# Antibody variants against a putative transcriptional regulator from Acetomicrobium

The target is a putative transcriptional regulator from Acetomicrobium.

Target sequence: MDHALLGKIIGNLLRKRRMELNYTQLDVCKAASISQGQLSRIENGLRIPSLALLLNICKKLNWNLNIGDITKFLSDDKSSEEKEENKENAEKEGSTEDGEDAEEPV

Starting Fv, numbered sequentially along each chain: VH: EVQLVQSGAEVKKPGASVKVSCKASGYTFTDYQTHWVRQAPGQGLEWIGGIFPPLDLIFYRRKFQGRVTMTADTSTSTVYMELSSLRSEDTAVYYCARQDDNRPPLDYWGQGTLVTVSS VL: DVQVTQSPSSLSASVGDRVTITCRSSESLIDDAGINRLSWYLHKPGKAPQLLIYEASIRFSGVPDRFSGSGSGTDFTLTISSLQPEDFATYYCQQVVVFQYTFGQGTKVEIK

Modelled complex:
């Protein structure tokens, strides 16, 4: 699982919901008993909140976090990564064939 | 030196549209919302709406819903406000202003753009 | 929508006078963090509005000490302790608790 991607998805969803309600980070921090610096790192995707913390934040935001939506974002990005990885592996296989022993017979 | 620099004055006929630009400098554009406020002659300040481009968040004052469109170009740090179906009562000075994510006052303002709607 | 109403609509005062402007909100402006989300602006003809006070009582950077804000909940006051010639302007309060942000109708301060 790509933790950087997951953190970015969660952070963006939380920040967007908070801003839709016109809440400040301090409004959320009071309800979730965390520092503003910690919430800022979560919203910017630099830390993934624990499940307990995530649920407390969602409760304050009156938001039913849809696990399916998060899973869809991860699957879409994973498909793109798999396509890039497969392309990279194909290029490596081509390079390996080019690198086979043309000079050894000598 | 936070600055918001707006496009120049416009003269329009009723029924036309106007698009006003607001170019930001001196701060990280994508960390802040940009809001629009107008003042008609002899009237007070009136909030029109706001935009936060990184998350595609746009808020319109209910009165302007359907006539106002806000867009942004992050590569040039510029916000645009377009007001359509102009009427004489839309004659006003239009201001853009910055809003801090965690301190929602409008702290820095553009110089204003006079839009005159006359037959 | 949250309504904010200023009083008076206009006033005249001499240089050196203490000036008081009130702003009353139809709903409490205290957010869930306990912070009053009311701002005050100064607006002179031909210039952009200037932020004076935010969170009811905090002066914005560069605002002179003669400007002070007070109040909580629904009742707020802007005070100019010693009016200066440059303070001729219209003053606006604004609530920023919920969207459909609203301004007071303004208070025009004229120097005698």
């Amino acid at each position: 699982m790509d933790h950087a991607l997951l953190g970015k998805i969660i952070g963006n969803l939380l920040r967007k919901r908070r801003m839709e309600l016109n809440y400040t980070q301090l409004d959320v921090c009071k309800a979730a008993s965390i520092s503003q610096g910690q919430l800022s790192r979560i919203e910017n995707g630099l830390r993934i909140p624990s499940l307990a913390l995530l649920l407390n934040i969602c409760k304050k935001l009156n938001w039913n976090l849809n696990i399916g939506d998060i899973t869809k974002f991860l699957s879409d990005d994973k498909s793109s990564e798999e396509k890039e990885e497969n392309k990279e592996n194909a290029e490596k296989e081509g390079s390996t064939e080019d690198g086979e022993d043309a000079e050894e017979p000598v | 030196e936070v600055q918001l620099v707006q496009s120049g004055a416009e003269v329009k006929k009723p029924g036309a549209s106007v698009k006003v630009s607001c170019k930001a400098s001196g701060y990280t554009f994508t960390d802040y919302q940009t809001h629009w406020v107008r003042q008609a002659p002899g009237q007070g300040l009136e909030w029109i709406g706001g935009i936060f481009p990184p998350l595609d968040l746009i808020f319109y004052r209910r009165k302007f819903q359907g006539r106002v469109t806000m867009t942004a170009d992050t590569s040039t740090s510029t916000v645009y406000m377009e007001l359509s179906s102009l009427r004489s009562e839309d004659t006003a000075v239009y201001y853009c202003a910055r809003q801090d994510d965690n301190r929602p006052p409008l702290d820095y303002w553009g110089q204003g753009t006079l839009v005159t709607v006359s037959s | 929508d949250v309504q904010v109403t200023q009083s008076p609509s206009s006033l005249s005062a001499s240089v050196g006078d203490r000036v008081t402007i009130t702003c009353r909100s139809s709903e409490s402006l205290i957010d869930d963090a306990g912070i009053n989300r009311l701002s005050w602006y100064l607006h002179k003809p031909g210039k952009a509005p200037q932020l004076l006070i935010y969170e009811a009582s905090i002066r914005f950077s560069g605002v002179p000490d003669r400007f002070s804000g007070s109040g909580s909940g629904t009742d707020f006051t802007l005070t100019i302790s010693s009016l200066q010639p440059e303070d001729f302007a219209t003053y606006y309060c604004q609530q920023v608790v919920v969207f459909q942000y609203t301004f007071g109708q303004g208070t025009k301060v004229e120097i005698k």

All structures and effects on binding described here are computed predictions, not measurements.

## Design 1

Heavy-chain Asp101→Asn and Asn102→Gln are predicted to impair binding greatly against the starting design, which is the initial reference. Asp101 forms salt bridges with target Arg15 and Arg18, while Asn102 hydrogen-bonds to target Gln25. The variant cannot be placed reliably, but losing the charge and lengthening the neighboring amide could disturb both interactions.

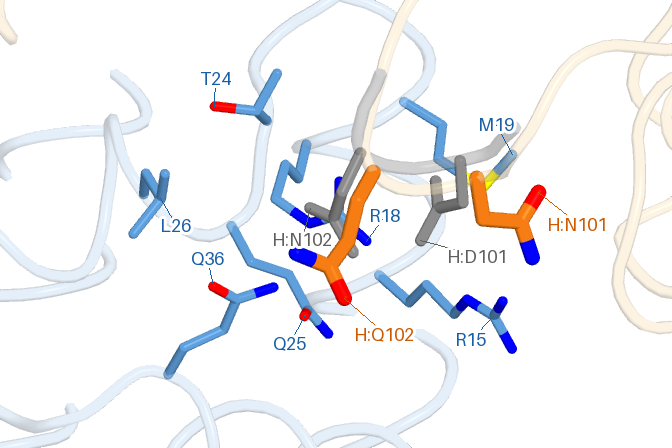
Heavy-chain Asp101→Asn and Asn102→Gln are overlaid on the reference pose near target Arg15, Arg18 and Gln25, with old side chains gray, new ones orange and target residues blue. Throughout, dashed lines are the polar contacts of just the one model drawn; the text goes by what most predictions agree on, which may be fewer bonds.

## Design 2

Heavy-chain Leu55→Ile with light-chain Asp31→Tyr gives a poorer predicted binder. In the reference, Leu55 lies against target Asn12, Arg15 and Lys16, and Asp31 sits beside the like-charged target Asp27. The new pose is uncertain. Tyrosine should relieve the repulsion, so its bulk or isoleucine's branching may outweigh that relief.

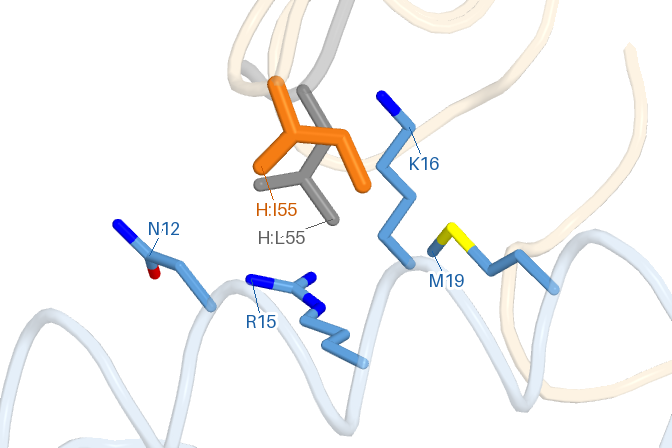
Heavy-chain Leu55→Ile is shown with target Asn12, Arg15 and Lys16.

## Design 3

Heavy-chain Gln33→Trp and light-chain Val96→Ser are computed to be strongly unfavorable. Gln33 rests against target Met19, and Val96 hydrogen-bonds through its backbone to target Asn22. Serine could in principle keep that bond, which makes crowding by tryptophan plausible, though no dependable pose confirms it.

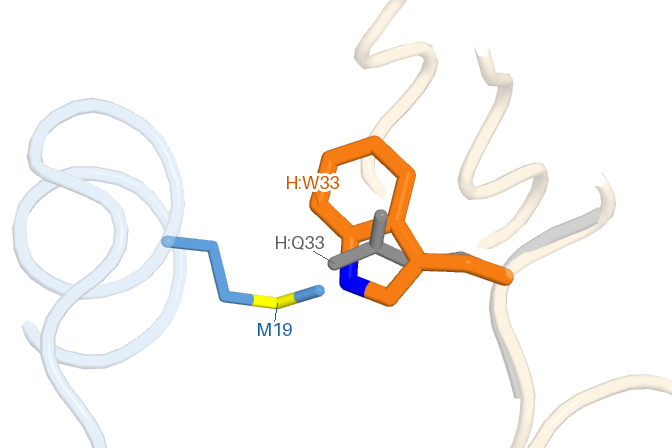
Heavy-chain Gln33→Trp is overlaid on the reference pose beside target Met19.

## Design 4

With heavy-chain Leu57→Thr and light-chain Ala33→Lys, predicted binding is much poorer. Leu57 spans target Lys16, Met19 and Glu20, while Ala33 fits against target Leu26 and Asp27. The new contacts are unresolved, but threonine may be too short for the first site and lysine too large for the second.

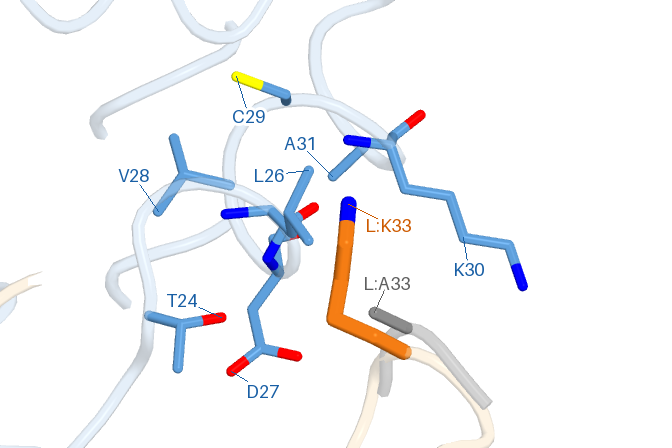
Light-chain Ala33→Lys is overlaid on the reference pose near target Leu26, Asp27 and Lys30.

## Design 5

Light-chain Asp31→Ser and Asp32→Glu are predicted to improve binding greatly. Ser31 exchanges a like-charge approach to target Asp27 for a hydrogen bond. Where Asp32 forms a salt bridge with target Lys60, the longer Glu32 lies along target Tyr23, Asp27, Lys30 and Ala31, with a backbone hydrogen bond to Asp27.

Less repulsion and broader packing probably outweigh losing that salt bridge and the contact between heavy-chain Leu57 and target Glu20. Both replacements carry forward in the new reference.

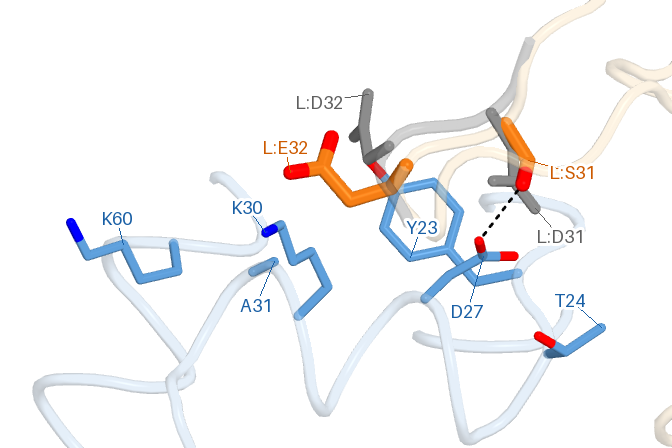
Light-chain Asp31→Ser and Asp32→Glu appear with target Tyr23, Asp27, Lys30, Ala31 and Lys60.

## Design 6

Heavy-chain Phe29→Leu and light-chain Ala33→Pro make a much poorer predicted binder. Position 29 has no steady target contact before or after. Proline touches target Leu26 and Lys30 but loses alanine's backbone hydrogen bond to target Asp27, consistent with its lack of an amide hydrogen. The pose shifts, and light-chain Glu32 leaves target Tyr23.

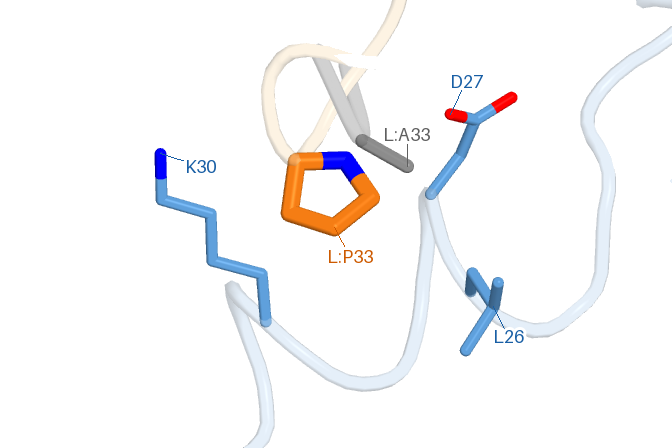
Light-chain Ala33→Pro is shown with target Leu26, Asp27 and Lys30.

## Design 7

The pairing of heavy-chain Asp101→Leu and light-chain Arg37→Ile is computed to be highly unfavorable. In the reference, Asp101 pairs with target Arg15 and Arg18, while Arg37 hydrogen-bonds to target Thr24 and forms a salt bridge with target Asp27. The variant's placement is uncertain, but hydrocarbon side chains can supply none of these polar interactions.

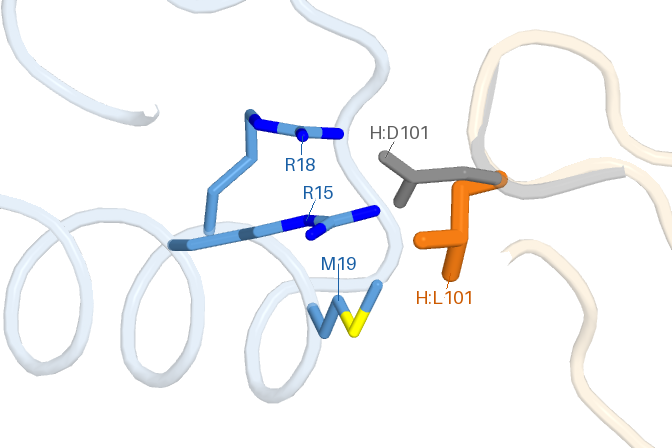
Heavy-chain Asp101→Leu is overlaid on the reference pose near target Arg15, Arg18 and Met19.

## Design 8

Heavy-chain Phe52→Glu and Leu55→Asn are predicted to impair binding severely. Phe52 covers target Arg15 and Met19, and Leu55 packs along the same helix. No reliable pose emerges. Despite its positive charges, this patch seems to favor nonpolar partners for its methionine and the carbon stems of its basic residues.

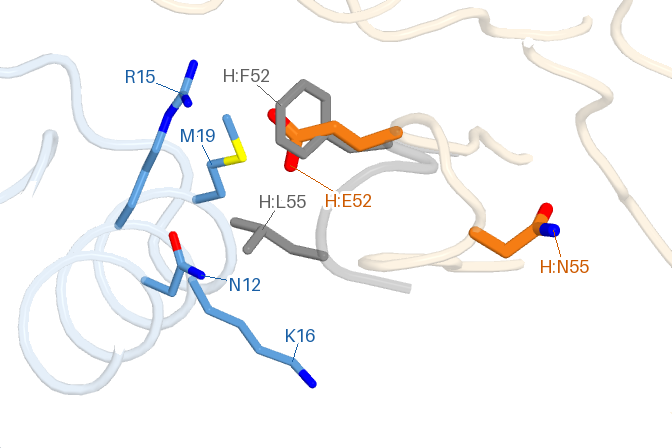
Heavy-chain Phe52→Glu and Leu55→Asn are overlaid on the reference pose near target Asn12, Arg15, Lys16 and Met19.

## Design 9

Predicted binding is far poorer with heavy-chain Leu55→Asp and light-chain Phe99→Asp. Leu55 lies against target Asn12, Arg15 and Lys16, and Phe99 against target Asn22. The new arrangement is unclear, but short aspartates offer less packing surface and are costly to bury, which may outweigh any attraction to the basic residues.

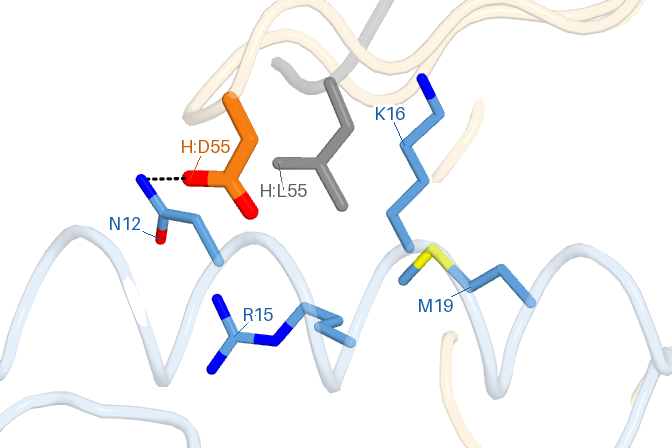
Heavy-chain Leu55→Asp appears with target Asn12, Arg15 and Lys16.

## Design 10

Heavy-chain Phe29→Leu and light-chain Ala33→Gly are computed to be unfavorable. Glycine makes backbone hydrogen bonds to target Asp27 and Lys30 but lacks alanine's packing, and light-chain Glu32 loses its hold on Asp27. Leu29 again has no steady target contact.

This design differs from design 6 only at light-chain position 33, so glycine appears better tolerated than proline. The cost of Leu29 itself remains unknown.

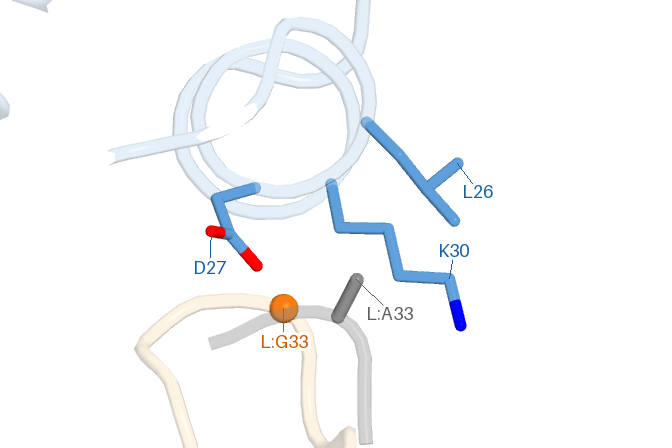
Light-chain Ala33→Gly is shown with target Leu26, Asp27 and Lys30.

## Design 11

Heavy-chain Phe52→Leu and Leu55→Gly yield a far poorer predicted binder. The original pair covers target Asn12, Arg15, Lys16 and Met19. Although the variant cannot be positioned with confidence, shrinking one side chain and removing the other probably leaves too little surface against this helix.

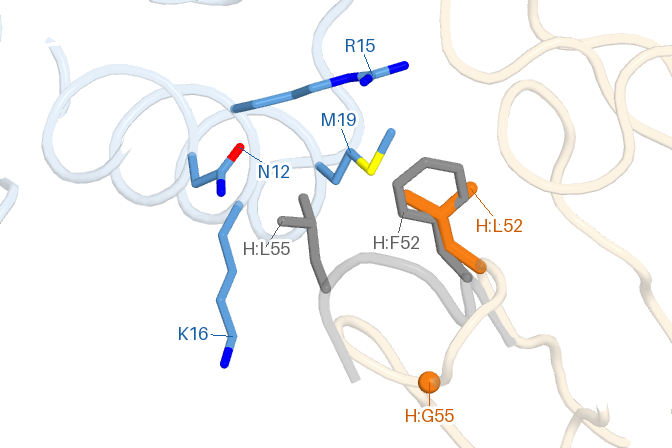
Heavy-chain Phe52→Leu and Leu55→Gly are overlaid on the reference pose near target Asn12, Arg15, Lys16 and Met19.

## Design 12

Heavy-chain Pro105→Tyr and light-chain Val97→Thr leave predicted binding about the same. Neither residue at position 105 steadily touches the target. Thr97 keeps valine's hydrogen bond to target Asn22, presumably because it uses the backbone and the side chains are similar in shape. Neither replacement is kept.

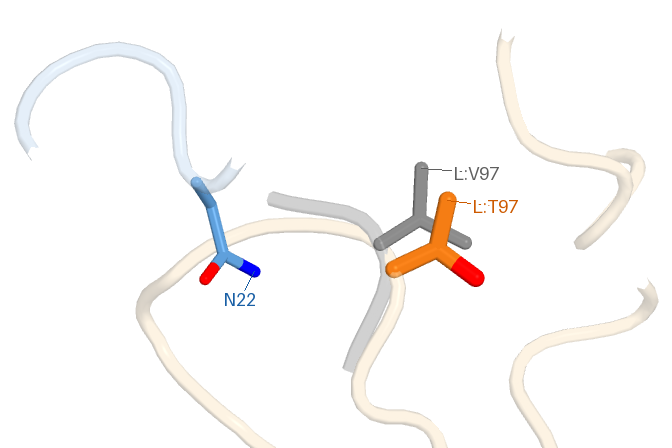
Light-chain Val97→Thr appears beside target Asn22.

## Design 13

Light-chain Ser31→Leu and Tyr101→Gln are predicted to impair binding sharply. Leu31 touches target Tyr23 but gives up serine's hydrogen bond to target Asp27. Gln101 retains neither tyrosine's packing nor its hydrogen bond with target Asn22. Light-chain Val97 and Phe99 also lose Asn22, suggesting that the contacts around it depend on one another.

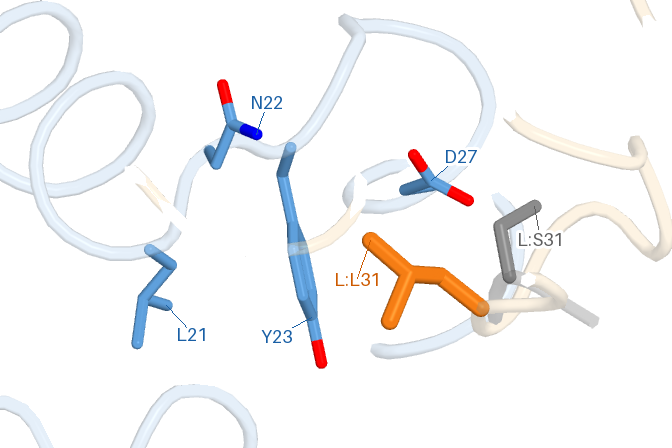
Light-chain Ser31→Leu is shown with target Asn22, Tyr23 and Asp27.

## Design 14

Together, heavy-chain Leu55→Ile and Asp101→Ile are computed to be very unfavorable. There is no trustworthy pose, but Ile101 cannot reproduce aspartate's salt bridges to target Arg15 and Arg18. Ile55 may also fit target Asn12, Arg15 and Lys16 less well than leucine does.

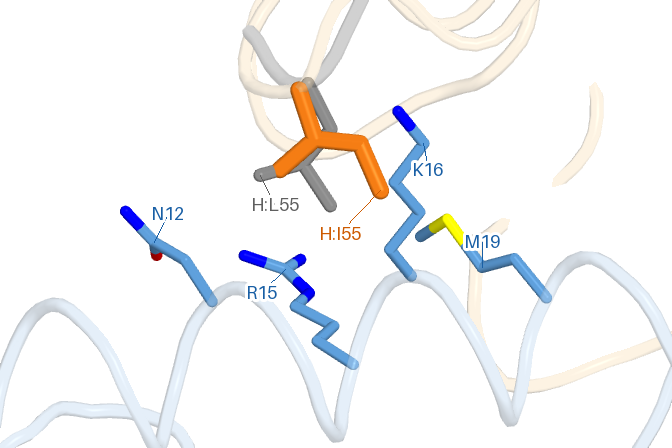
Heavy-chain Leu55→Ile is overlaid on the reference pose near target Asn12, Arg15 and Lys16.

## Design 15

Heavy-chain Pro104→Leu with light-chain Glu32→Ile gives a better predicted binder. Leu104 packs against target Thr24, which proline only grazes. Ile32 keeps contact with target Tyr23 and Asp27 but loses the backbone hydrogen bond and the reach to target Lys30 and Ala31. Meanwhile, light-chain Ile35 gains contact with target Leu26. The added packing may explain the net gain, and this design becomes the reference.

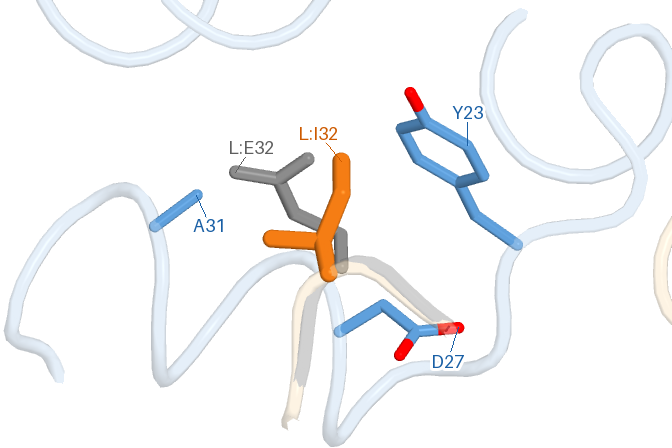
Light-chain Glu32→Ile appears near target Tyr23, Asp27 and Ala31, with the old binder overlaid on the new pose.

## Design 16

Heavy-chain Asp101→Glu and light-chain Ile32→Glu are predicted to improve binding. In the reference, Asp101 forms a salt bridge only with target Arg18. The longer Glu101 also reaches target Arg15, although it approaches the like-charged target Glu43. Restored Glu32 regains target Lys30, Ala31 and the backbone bond to Asp27, while light-chain Ile35 loses target Leu26. Either replacement could account for the gain, and both are kept.

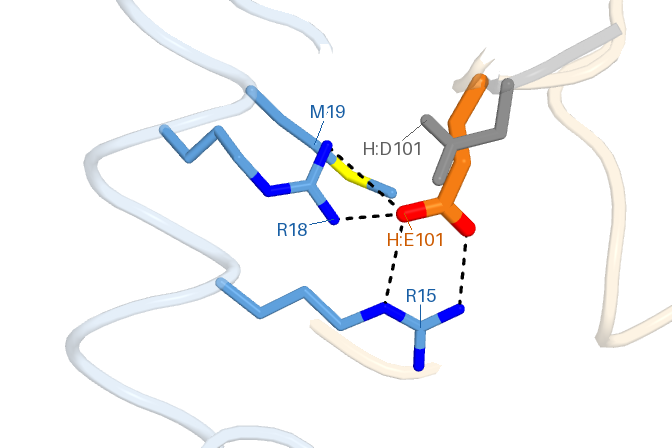
Heavy-chain Asp101→Glu is shown with target Arg15, Arg18 and Met19.

## The final design

Design 16 is the best overall, a far better predicted binder than the start, with a confidently modelled interface. It carries heavy-chain Asp101→Glu and Pro104→Leu, and light-chain Asp31→Ser and Asp32→Glu.

Final sequence: VH: EVQLVQSGAEVKKPGASVKVSCKASGYTFTDYQTHWVRQAPGQGLEWIGGIFPPLDLIFYRRKFQGRVTMTADTSTSTVYMELSSLRSEDTAVYYCARQDENRLPLDYWGQGTLVTVSS VL: DVQVTQSPSSLSASVGDRVTITCRSSESLISEAGINRLSWYLHKPGKAPQLLIYEASIRFSGVPDRFSGSGSGTDFTLTISSLQPEDFATYYCQQVVVFQYTFGQGTKVEIK

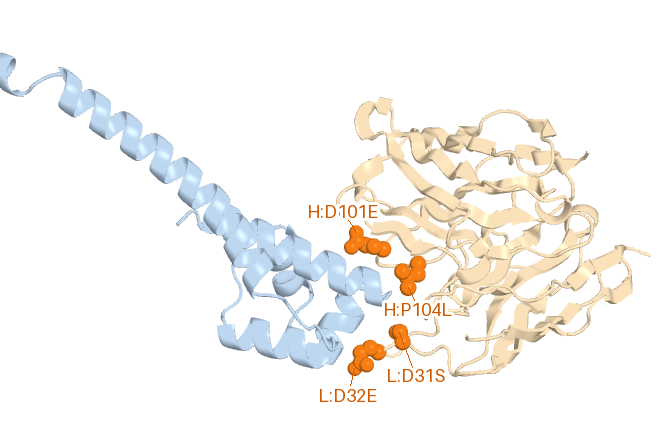
The final complex shows the target in pale blue and the binder in pale orange, with side chains that differ from the start as orange spheres.

## What the target wants

Because the replacements come in pairs, preferences at single positions are inferences. On the heavy chain, the predictions favor large nonpolar side chains along the target helix from Asn12 to Met19, supplied by Phe52, Leu55, Leu57 and Phe59. They also favor an acid at position 101 that reaches target Arg15 and Arg18, alongside Asn102 bonding to target Gln25 and Leu104 covering target Thr24.

On the light chain, the favored arrangement around target Asp27 is a small, neutral hydrogen-bonding residue at 31, glutamate at 32 and alanine at 33, with Arg37 bonding to target Thr24. Target Asn22 is held by the aromatic Phe99 and Tyr101 and the backbones of Val96 and Val97, the last of which tolerates threonine.

The predictions argue against shrinking heavy-chain 52 and 55 or making them polar, and against neutralizing heavy-chain 101. On the light chain, they disfavor an acid at 31, proline at 33 and loss of the tyrosine at 101.